# Side-chain changes in a minibinder against a NifX family protein

The target was a putative Fe-Mo cluster-binding NifX family protein from Parvibacter caecicola, possibly a single domain of it. Its site combined a helix and nearby strands with several loops, presenting both nonpolar and charged side chains.

Target sequence: MKIAVACEGGGVVSSKPGHCSSFVCYTVDKGIVTDCRNLPVFDNTPQKAAGILKALGLDALIAAGIDDELSQDLSDGQIEVVLRDGGAVREELEDYLNCLMSGEEEDYLD

Starting binder, 82 residues: SALRRRLRRRYRREALEDLELIARLIEAGVKLKLSKKTIAIIYKLIEQLKDADGGGMSKKEQRQARAEYREVYREYAEAKAQ

The predicted pose of the binder on its target:
């Protein structure tokens, strides 16, 4: 499972993944984080961001916000968009993984 | 979302399959050098993950369950590698 977090400076989740400083890319194997790589991005646009994220083969993107066009483009590419408050990157990743452990199937982000 | 539900099912199914394998090895008499505490946690997690009503877990309970799963997996991986 591959999960990226849109990152601003200082290790904080970005509300603008089309204009963020980097994507922190996690590889999660059987619920365990096995790799973590920071991918700096420069002169990013929503179109460039979509291309980068699709090329990474992600299952999900964590962000504190996202525009509708980028969100739809990622969802069309089978990438779940996960909206969180702009906390620390690793903490928001761990919270997402905690939520995946839940048995709850009810709607809470849709 | 449909994507979130699919990822959740995949995550939980993979975790459950691993836990049940470990439980079968224990029941078959394989010596895995797991603590009594860890064995008890394995059976607890199997019941939690099989329970269709498991959606009642609080955020704190979700965090605890994942932390327990990570510890079980780490101990099992170490025991297997010997």
């Amino acid at each position: 499972m591959k999960i990226a977090v849109a990152c601003e400076g200082g290790g904080v989740v970005s509300s603008k993944p089309g204009h963020c400083s980097s994507f922190v890319c996690y590889t999660v194997d059987k619920g365990i984080v096995t790799d973590c790589r920071n991918l700096p991005v420069f002169d990013n646009t929503p179109q460039k961001a979509a291309g980068i994220l699709k090329a990474l083969g992600l299952d999900a993107l964590i962000a504190a916000g996202i525009d509708d066009e980028l969100s739809q483009d990622l969802s069309d590419g089978q990438i779940e968009v996960v909206l969180r408050d702009g906390g620390a990157v690793r903490e928001e990743l761990e919270d997402y993984l905690n939520c995946l452990m839940s048995g709850e199937e009810e709607d809470y982000l849709d | 979302s449909a994507l979130r539900r699919r990822l959740r099912r995949r995550y939980r199914r993979e975790a459950l399959e691993d836990l049940e394998l470990i439980a079968r090895l224990i029941e078959a008499g394989v010596k895995l050098k797991l603590s009594k505490k860890t064995i008890a946690i394995i059976y607890k997690l199997i019941e939690q993950l099989k329970d269709a009503d498991g959606g009642g877990m609080s955020k704190k309970e979700q965090r605890q369950a994942r932390a327990e799963y990570r510890e079980v997996y780490r101990e099992y991986a170490e025991a297997k590698a010997q």

The binder faced this site mainly with helices 1 and 3. Each step made one change to the parent, the best design up to that point. All structures and binding effects were predicted, and none of these binders was made or assayed.

## 1. p.Glu14Phe

The predicted effect of p.Glu14Phe, in binder helix 1, was negative. Glu14 had only grazed target Lys30, and the variant could not be placed reliably on the target. An aromatic ring may have suited this charged neighbourhood poorly.

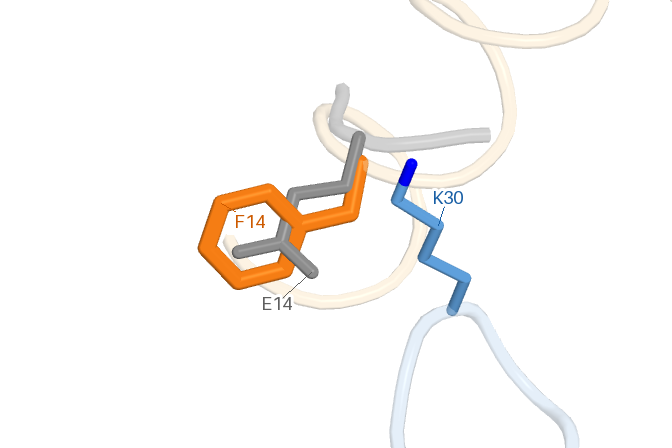
Binder p.Glu14Phe beside target Lys30, with the old side chain gray, the new one orange and target residues blue. Only one of the repeated predictions is pictured each time, with dashes for its possible hydrogen bonds; some don't hold up in repeat predictions, and the text doesn't count them.

## 2. p.Ile42Val

In helix 2, p.Ile42Val left predicted affinity about the same, and the parent was kept. Neither side chain made lasting contact with the target, which probably explains why losing a methylene group mattered little.

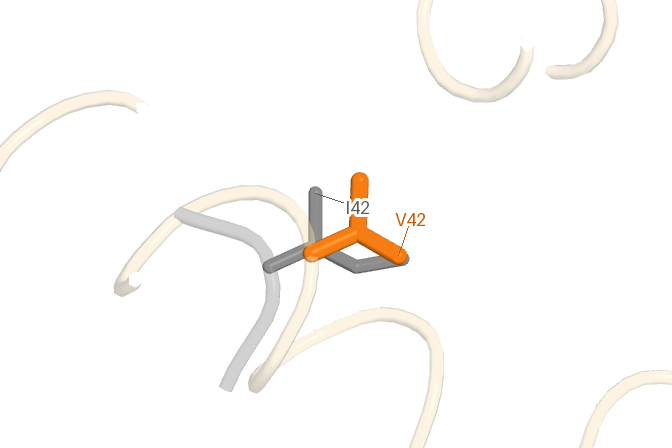
Binder p.Ile42Val, with no target residue near enough to draw.

## 3. p.Arg66Val

The helix 3 variant p.Arg66Val underperformed in silico. Arg66 had formed a salt bridge with target Glu94, hydrogen-bonded to the Gly31 backbone and lain against Leu97, Asn98 and Met101. Valine lacks both the reach and the charge for this role, and its binding position was uncertain.

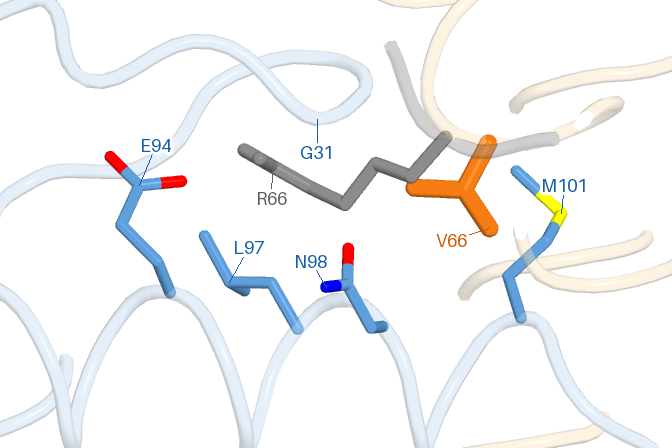
Binder p.Arg66Val with target Gly31, Glu94, Leu97, Asn98 and Met101.

## 4. p.Leu3His

With p.Leu3His, early in helix 1, predicted affinity was lower. Leucine had rested against target Gln78 and Glu80. The variant gave no dependable complex, so it can only be inferred that a polar ring fitted there less well than an aliphatic chain.

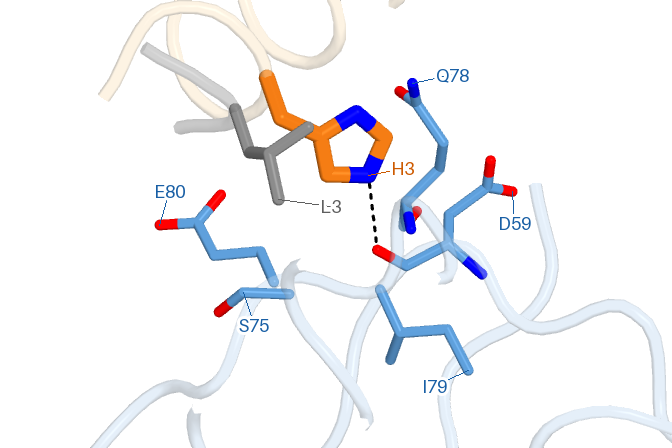
Binder p.Leu3His near target Gln78, Ile79 and Glu80.

## 5. p.Arg5Lys

The predicted effect of p.Arg5Lys, also in helix 1, was neutral, and the change was not retained. Arginine had only brushed target Glu105, while lysine kept the positive charge but found no regular partner.

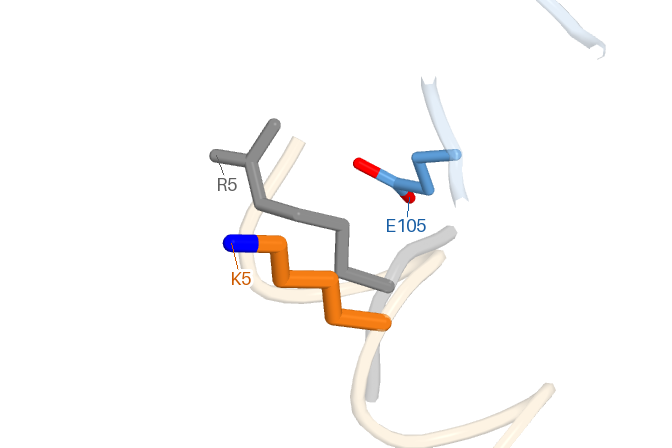
Binder p.Arg5Lys and target Glu105.

## 6. p.Arg70Glu

The charge reversal p.Arg70Glu, in helix 3, outperformed the parent in silico and was carried forward. Arg70 had paired with target Glu94 but lay close to the likewise positive Arg90. Glu70 instead rested on Ile32, with its own charge near Glu94. Binder Ala65 gained contact with target Met101, and binder Arg66 exchanged its Gly31 backbone hydrogen bond for one to Asn98. Relief from Arg90 and the added packing may have outweighed the lost salt bridge and the new repulsion.

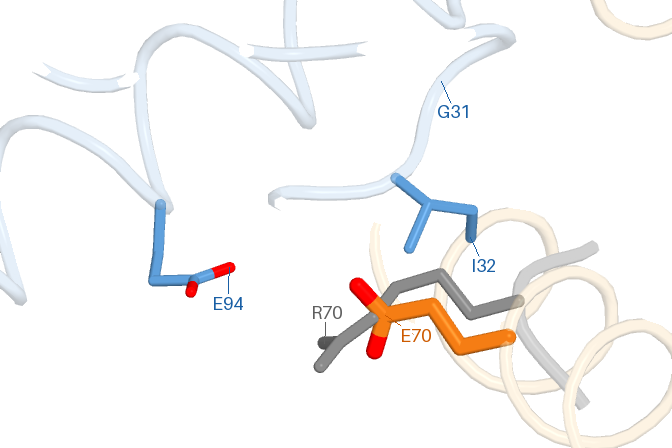
Binder p.Arg70Glu with target Gly31, Ile32 and Glu94.

## 7. p.Tyr69Trp

Predicted affinity was much lower with p.Tyr69Trp in helix 3. Tyr69 had covered target Lys30, Gly31 and Ile32 and hydrogen-bonded to the Lys30 backbone. No trustworthy arrangement emerged for tryptophan, whose larger ring, lacking a hydroxyl, probably could not reproduce that fit.

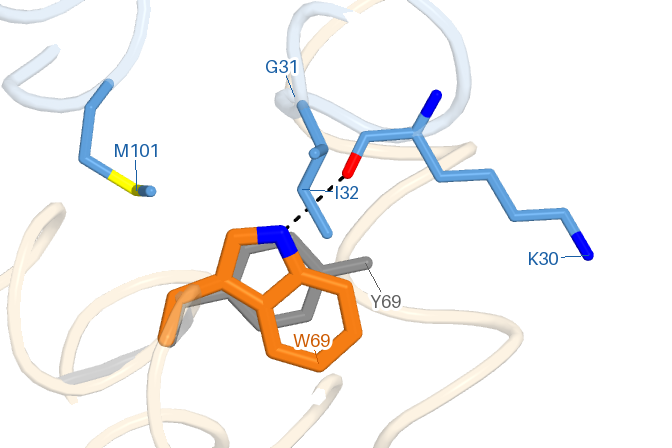
Binder p.Tyr69Trp with target Lys30, Gly31, Ile32 and Met101.

## 8. p.Arg63Asn

The change p.Arg63Asn, in helix 3, had a negative predicted effect. Arg63 had leaned on target Asn98, and the variant's placement was unresolved. Asparagine is shorter and less favourable in helices, and either property could have contributed.

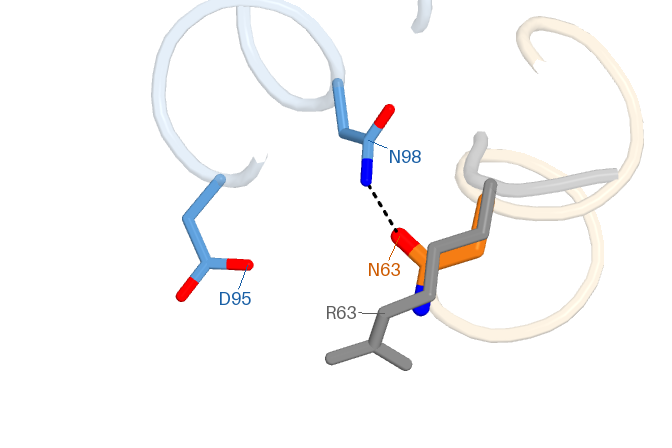
Binder p.Arg63Asn near target Asp95 and Asn98.

## 9. p.Glu14Lys

In helix 1, p.Glu14Lys underperformed by a wide margin in silico. In this parent Glu14 lay against target Lys30, whereas the variant had no well-defined binding mode. Repulsion between the lysines was plausible, and the earlier result with phenylalanine suggested that glutamate itself was useful here.

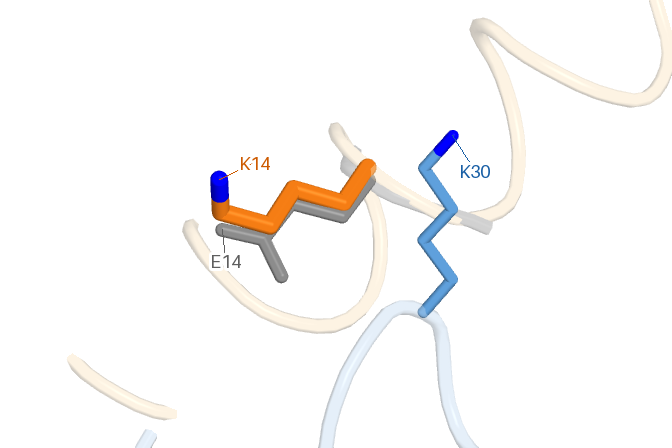
Binder p.Glu14Lys beside target Lys30.

## 10. p.Tyr73Phe

Removing a hydroxyl in helix 3 through p.Tyr73Phe lowered predicted affinity. Both rings sat on target Ile32, although binder Ala65 lost its contact with target Met101. The contacts did not reveal why the hydroxyl mattered.

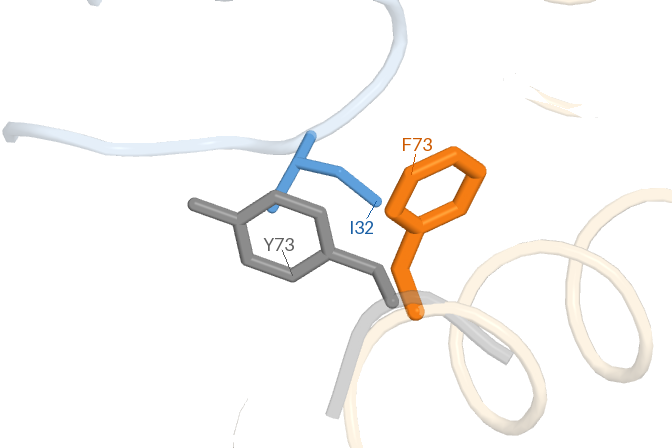
Binder p.Tyr73Phe and target Ile32.

## 11. p.Ala15Ile

The predicted effect of p.Ala15Ile, in helix 1, was strongly positive, and the variant became the parent. Alanine had scarcely reached target Lys30, whereas isoleucine settled against Gly31 and Met101. The larger nonpolar side chain probably filled unused space between the target's loop and helix, more than offsetting the loss of a hydrogen bond from binder Tyr11 to the Gly31 backbone.

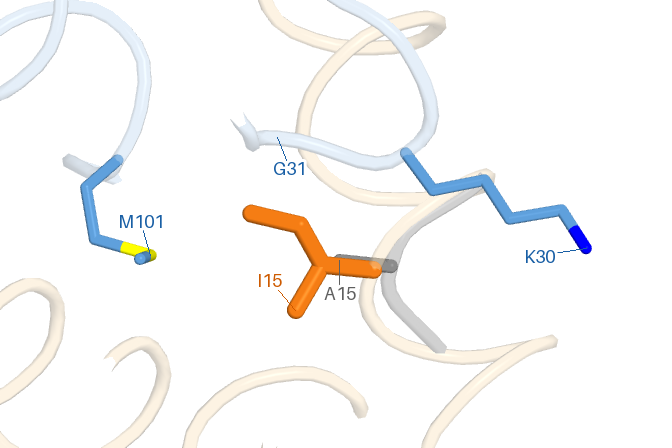
Binder p.Ala15Ile with target Lys30, Gly31 and Met101.

## 12. p.Tyr11Leu

With p.Tyr11Leu in helix 1, predicted affinity was far lower. Tyrosine had spanned target Gly31, Leu97, Leu100 and Met101, but leucine reached only Lys30 and Leu100. Binder Leu7, Ile15 and Met57 also lost contacts, with Glu80, Gly31 and Met101 respectively. New interactions, including a salt bridge from binder Asp18 to target Lys30, did not compensate. Nonpolar character alone seemed insufficient without the ring's breadth.

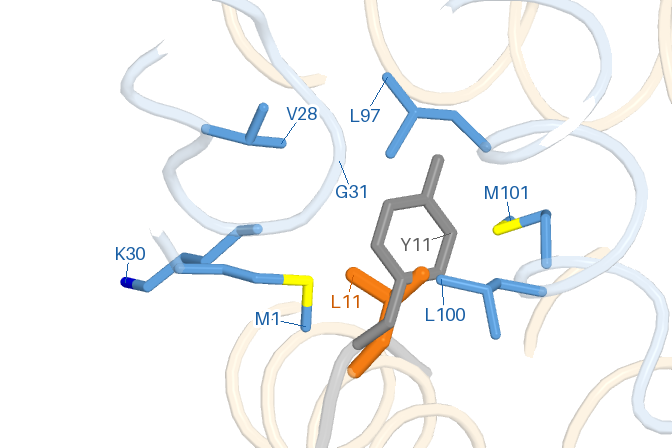
Binder p.Tyr11Leu with target Lys30, Gly31, Leu97, Leu100 and Met101.

## 13. p.Arg12Tyr

The neighbouring change p.Arg12Tyr underperformed markedly in silico. Arg12 had lain along target Met101 and Ser102 and hydrogen-bonded to their backbone, while tyrosine merely skimmed Met101. Binder Arg8 also lost its bond to the Ser102 backbone, though Tyr11 gained contact with target Met1. Exposed carbonyls at a helix end suit a flexible, positive hydrogen-bond donor, which may explain the preference for arginine.

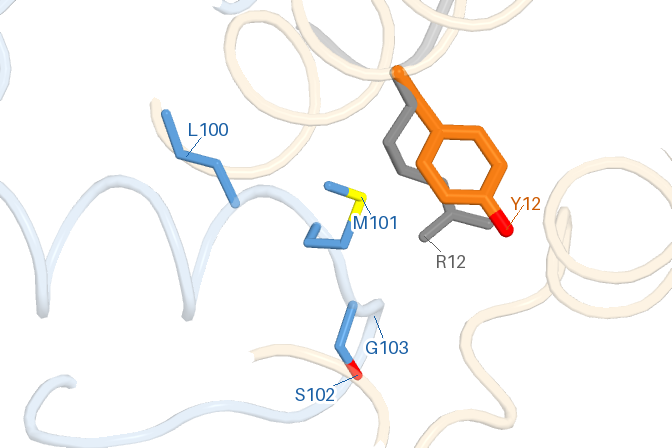
Binder p.Arg12Tyr with target Leu100, Met101, Ser102 and Gly103.

## 14. p.Arg8Phe

One helical turn earlier, p.Arg8Phe had a negative predicted effect. Phenylalanine retained arginine's contact with target Leu100 and added Glu105, but could not hydrogen-bond to the Ser102 backbone. Binder Leu3 and Arg12 gained packing, while Leu7 lost contact with target Met1. Extra packing apparently did not replace the polar interaction.

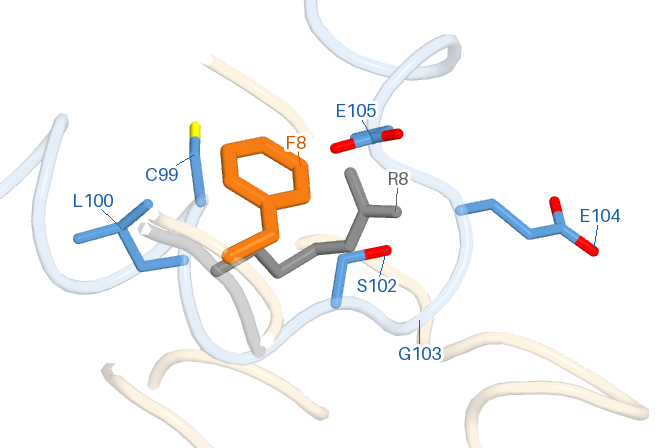
Binder p.Arg8Phe with target Leu100, Ser102 and Glu105.

## 15. p.Ser1Tyr

At the binder's N-terminus, p.Ser1Tyr gave much lower predicted affinity. Serine had made only marginal contact with target Glu80 and Asp107, and tyrosine made none consistently. Binder Arg8 lost its bond to the target Ser102 backbone, while Glu70 was no longer close to target Glu94. These shifts did not readily account for so large a loss.

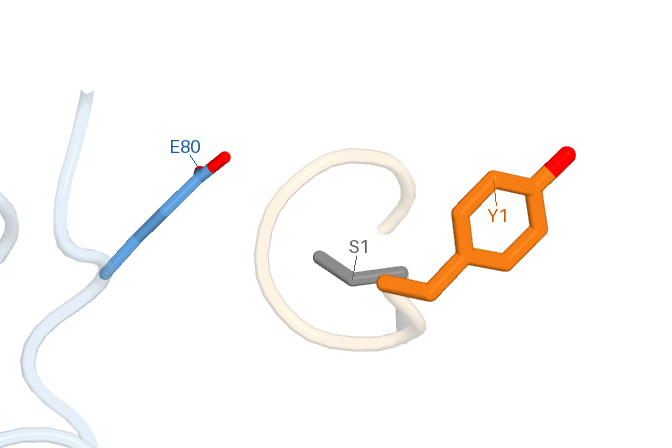
Binder p.Ser1Tyr near target Glu80.

## 16. p.Gly56Asn

The loop variant p.Gly56Asn matched the parent approximately in silico and was set aside. A glancing contact with target Gly103 and Glu104 gave way to an equally faint one with Ser102, and binder Tyr11 gained contact with target Met1. The position appeared peripheral.

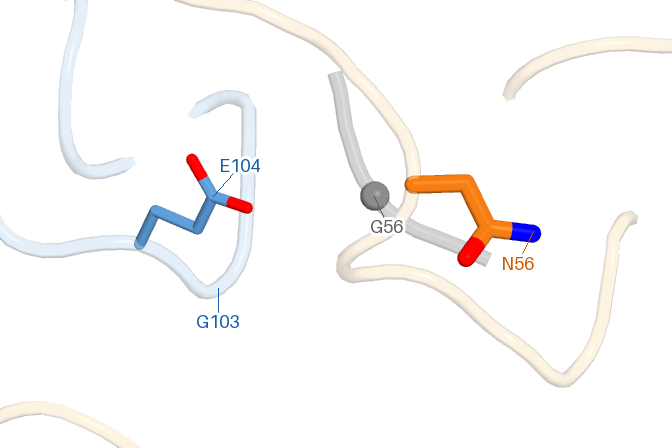
Binder p.Gly56Asn near target Gly103 and Glu104.

## 17. p.Ile15Gln

In helix 1, the predicted effect of p.Ile15Gln was strongly negative. Isoleucine had fitted against target Gly31 and Met101, and with glutamine the complex could not be modelled reliably. Since alanine had also been inferior, the position seemed to need both bulk and nonpolar character.

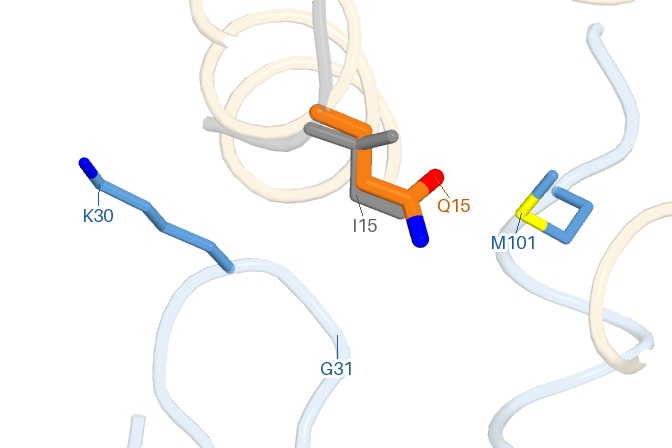
Binder p.Ile15Gln with target Lys30, Gly31 and Met101.

## 18. p.Asp18Thr

Predicted affinity was higher with p.Asp18Thr, in helix 1, and the change was retained. In the parent, Asp18 rested against target Lys30 without the salt bridge of the starting design. Threonine hardly reached that lysine, and binder Leu7 lost contact with target Glu80. The contacts therefore left the gain unexplained.

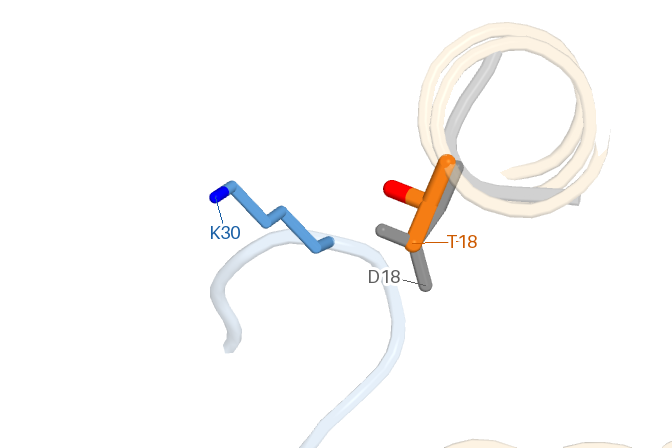
Binder p.Asp18Thr beside target Lys30.

## 19. p.Tyr11Glu

The helix 1 variant p.Tyr11Glu greatly underperformed the parent in silico. Glutamate touched target Met1 and Leu100 and hydrogen-bonded to the Gly31 backbone, but gave up tyrosine's packing with Val28, Gly31, Leu97 and Met101. Binder Glu14 and Arg66 lost hydrogen bonds, and Arg10 lost packing, despite gains at Leu7 and Arg12. As with leucine, the missing ring was the likely cause, perhaps compounded by a charge on a nonpolar patch.

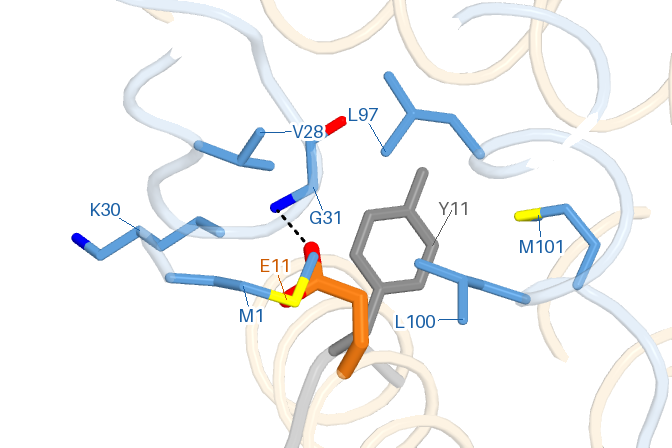
Binder p.Tyr11Glu with target Met1, Val28, Gly31, Leu97, Leu100 and Met101.

## The resulting design and the target's preferences

The best design came from step 18 and combined p.Arg70Glu, p.Ala15Ile and p.Asp18Thr. It far outperformed the starting binder in silico, and its interface was predicted with confidence.

Final sequence: SALRRRLRRRYRREILETLELIARLIEAGVKLKLSKKTIAIIYKLIEQLKDADGGGMSKKEQRQARAEYEEVYREYAEAKAQ

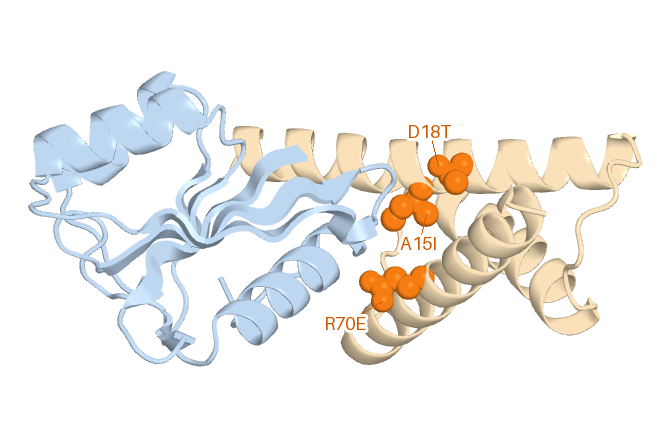
The final complex, with the target pale blue, the binder pale orange and the side chains that differ from the start as orange spheres.

The predictions favoured a nonpolar centre covering target Gly31, Leu97, Leu100 and Met101, supplied by the broad ring of binder Tyr11 and the branched chain of Ile15. Beside it, tyrosines at binder positions 69 and 73 suited the target's Lys30 to Ile32 segment, while Leu3 suited Gln78 and Glu80.

Along the target helix and just beyond its end, long positive side chains were preferred: binder Arg8 and Arg12 near Leu100 to Ser102, Arg63 near Asn98, and Arg66 at Glu94 and Asn98. Glutamate was favoured at binder position 14, beside target Lys30, and over arginine at position 70. Threonine was preferred to aspartate at position 18, and positions 5, 42 and 56 tolerated the modest changes tried.

The predictions argued against smaller or polar replacements for binder Tyr11 and Ile15, aromatic rings in place of Ser1, Arg8, Arg12 or Glu14, a positive charge at position 14, a larger ring at 69 and short side chains at 63 and 66.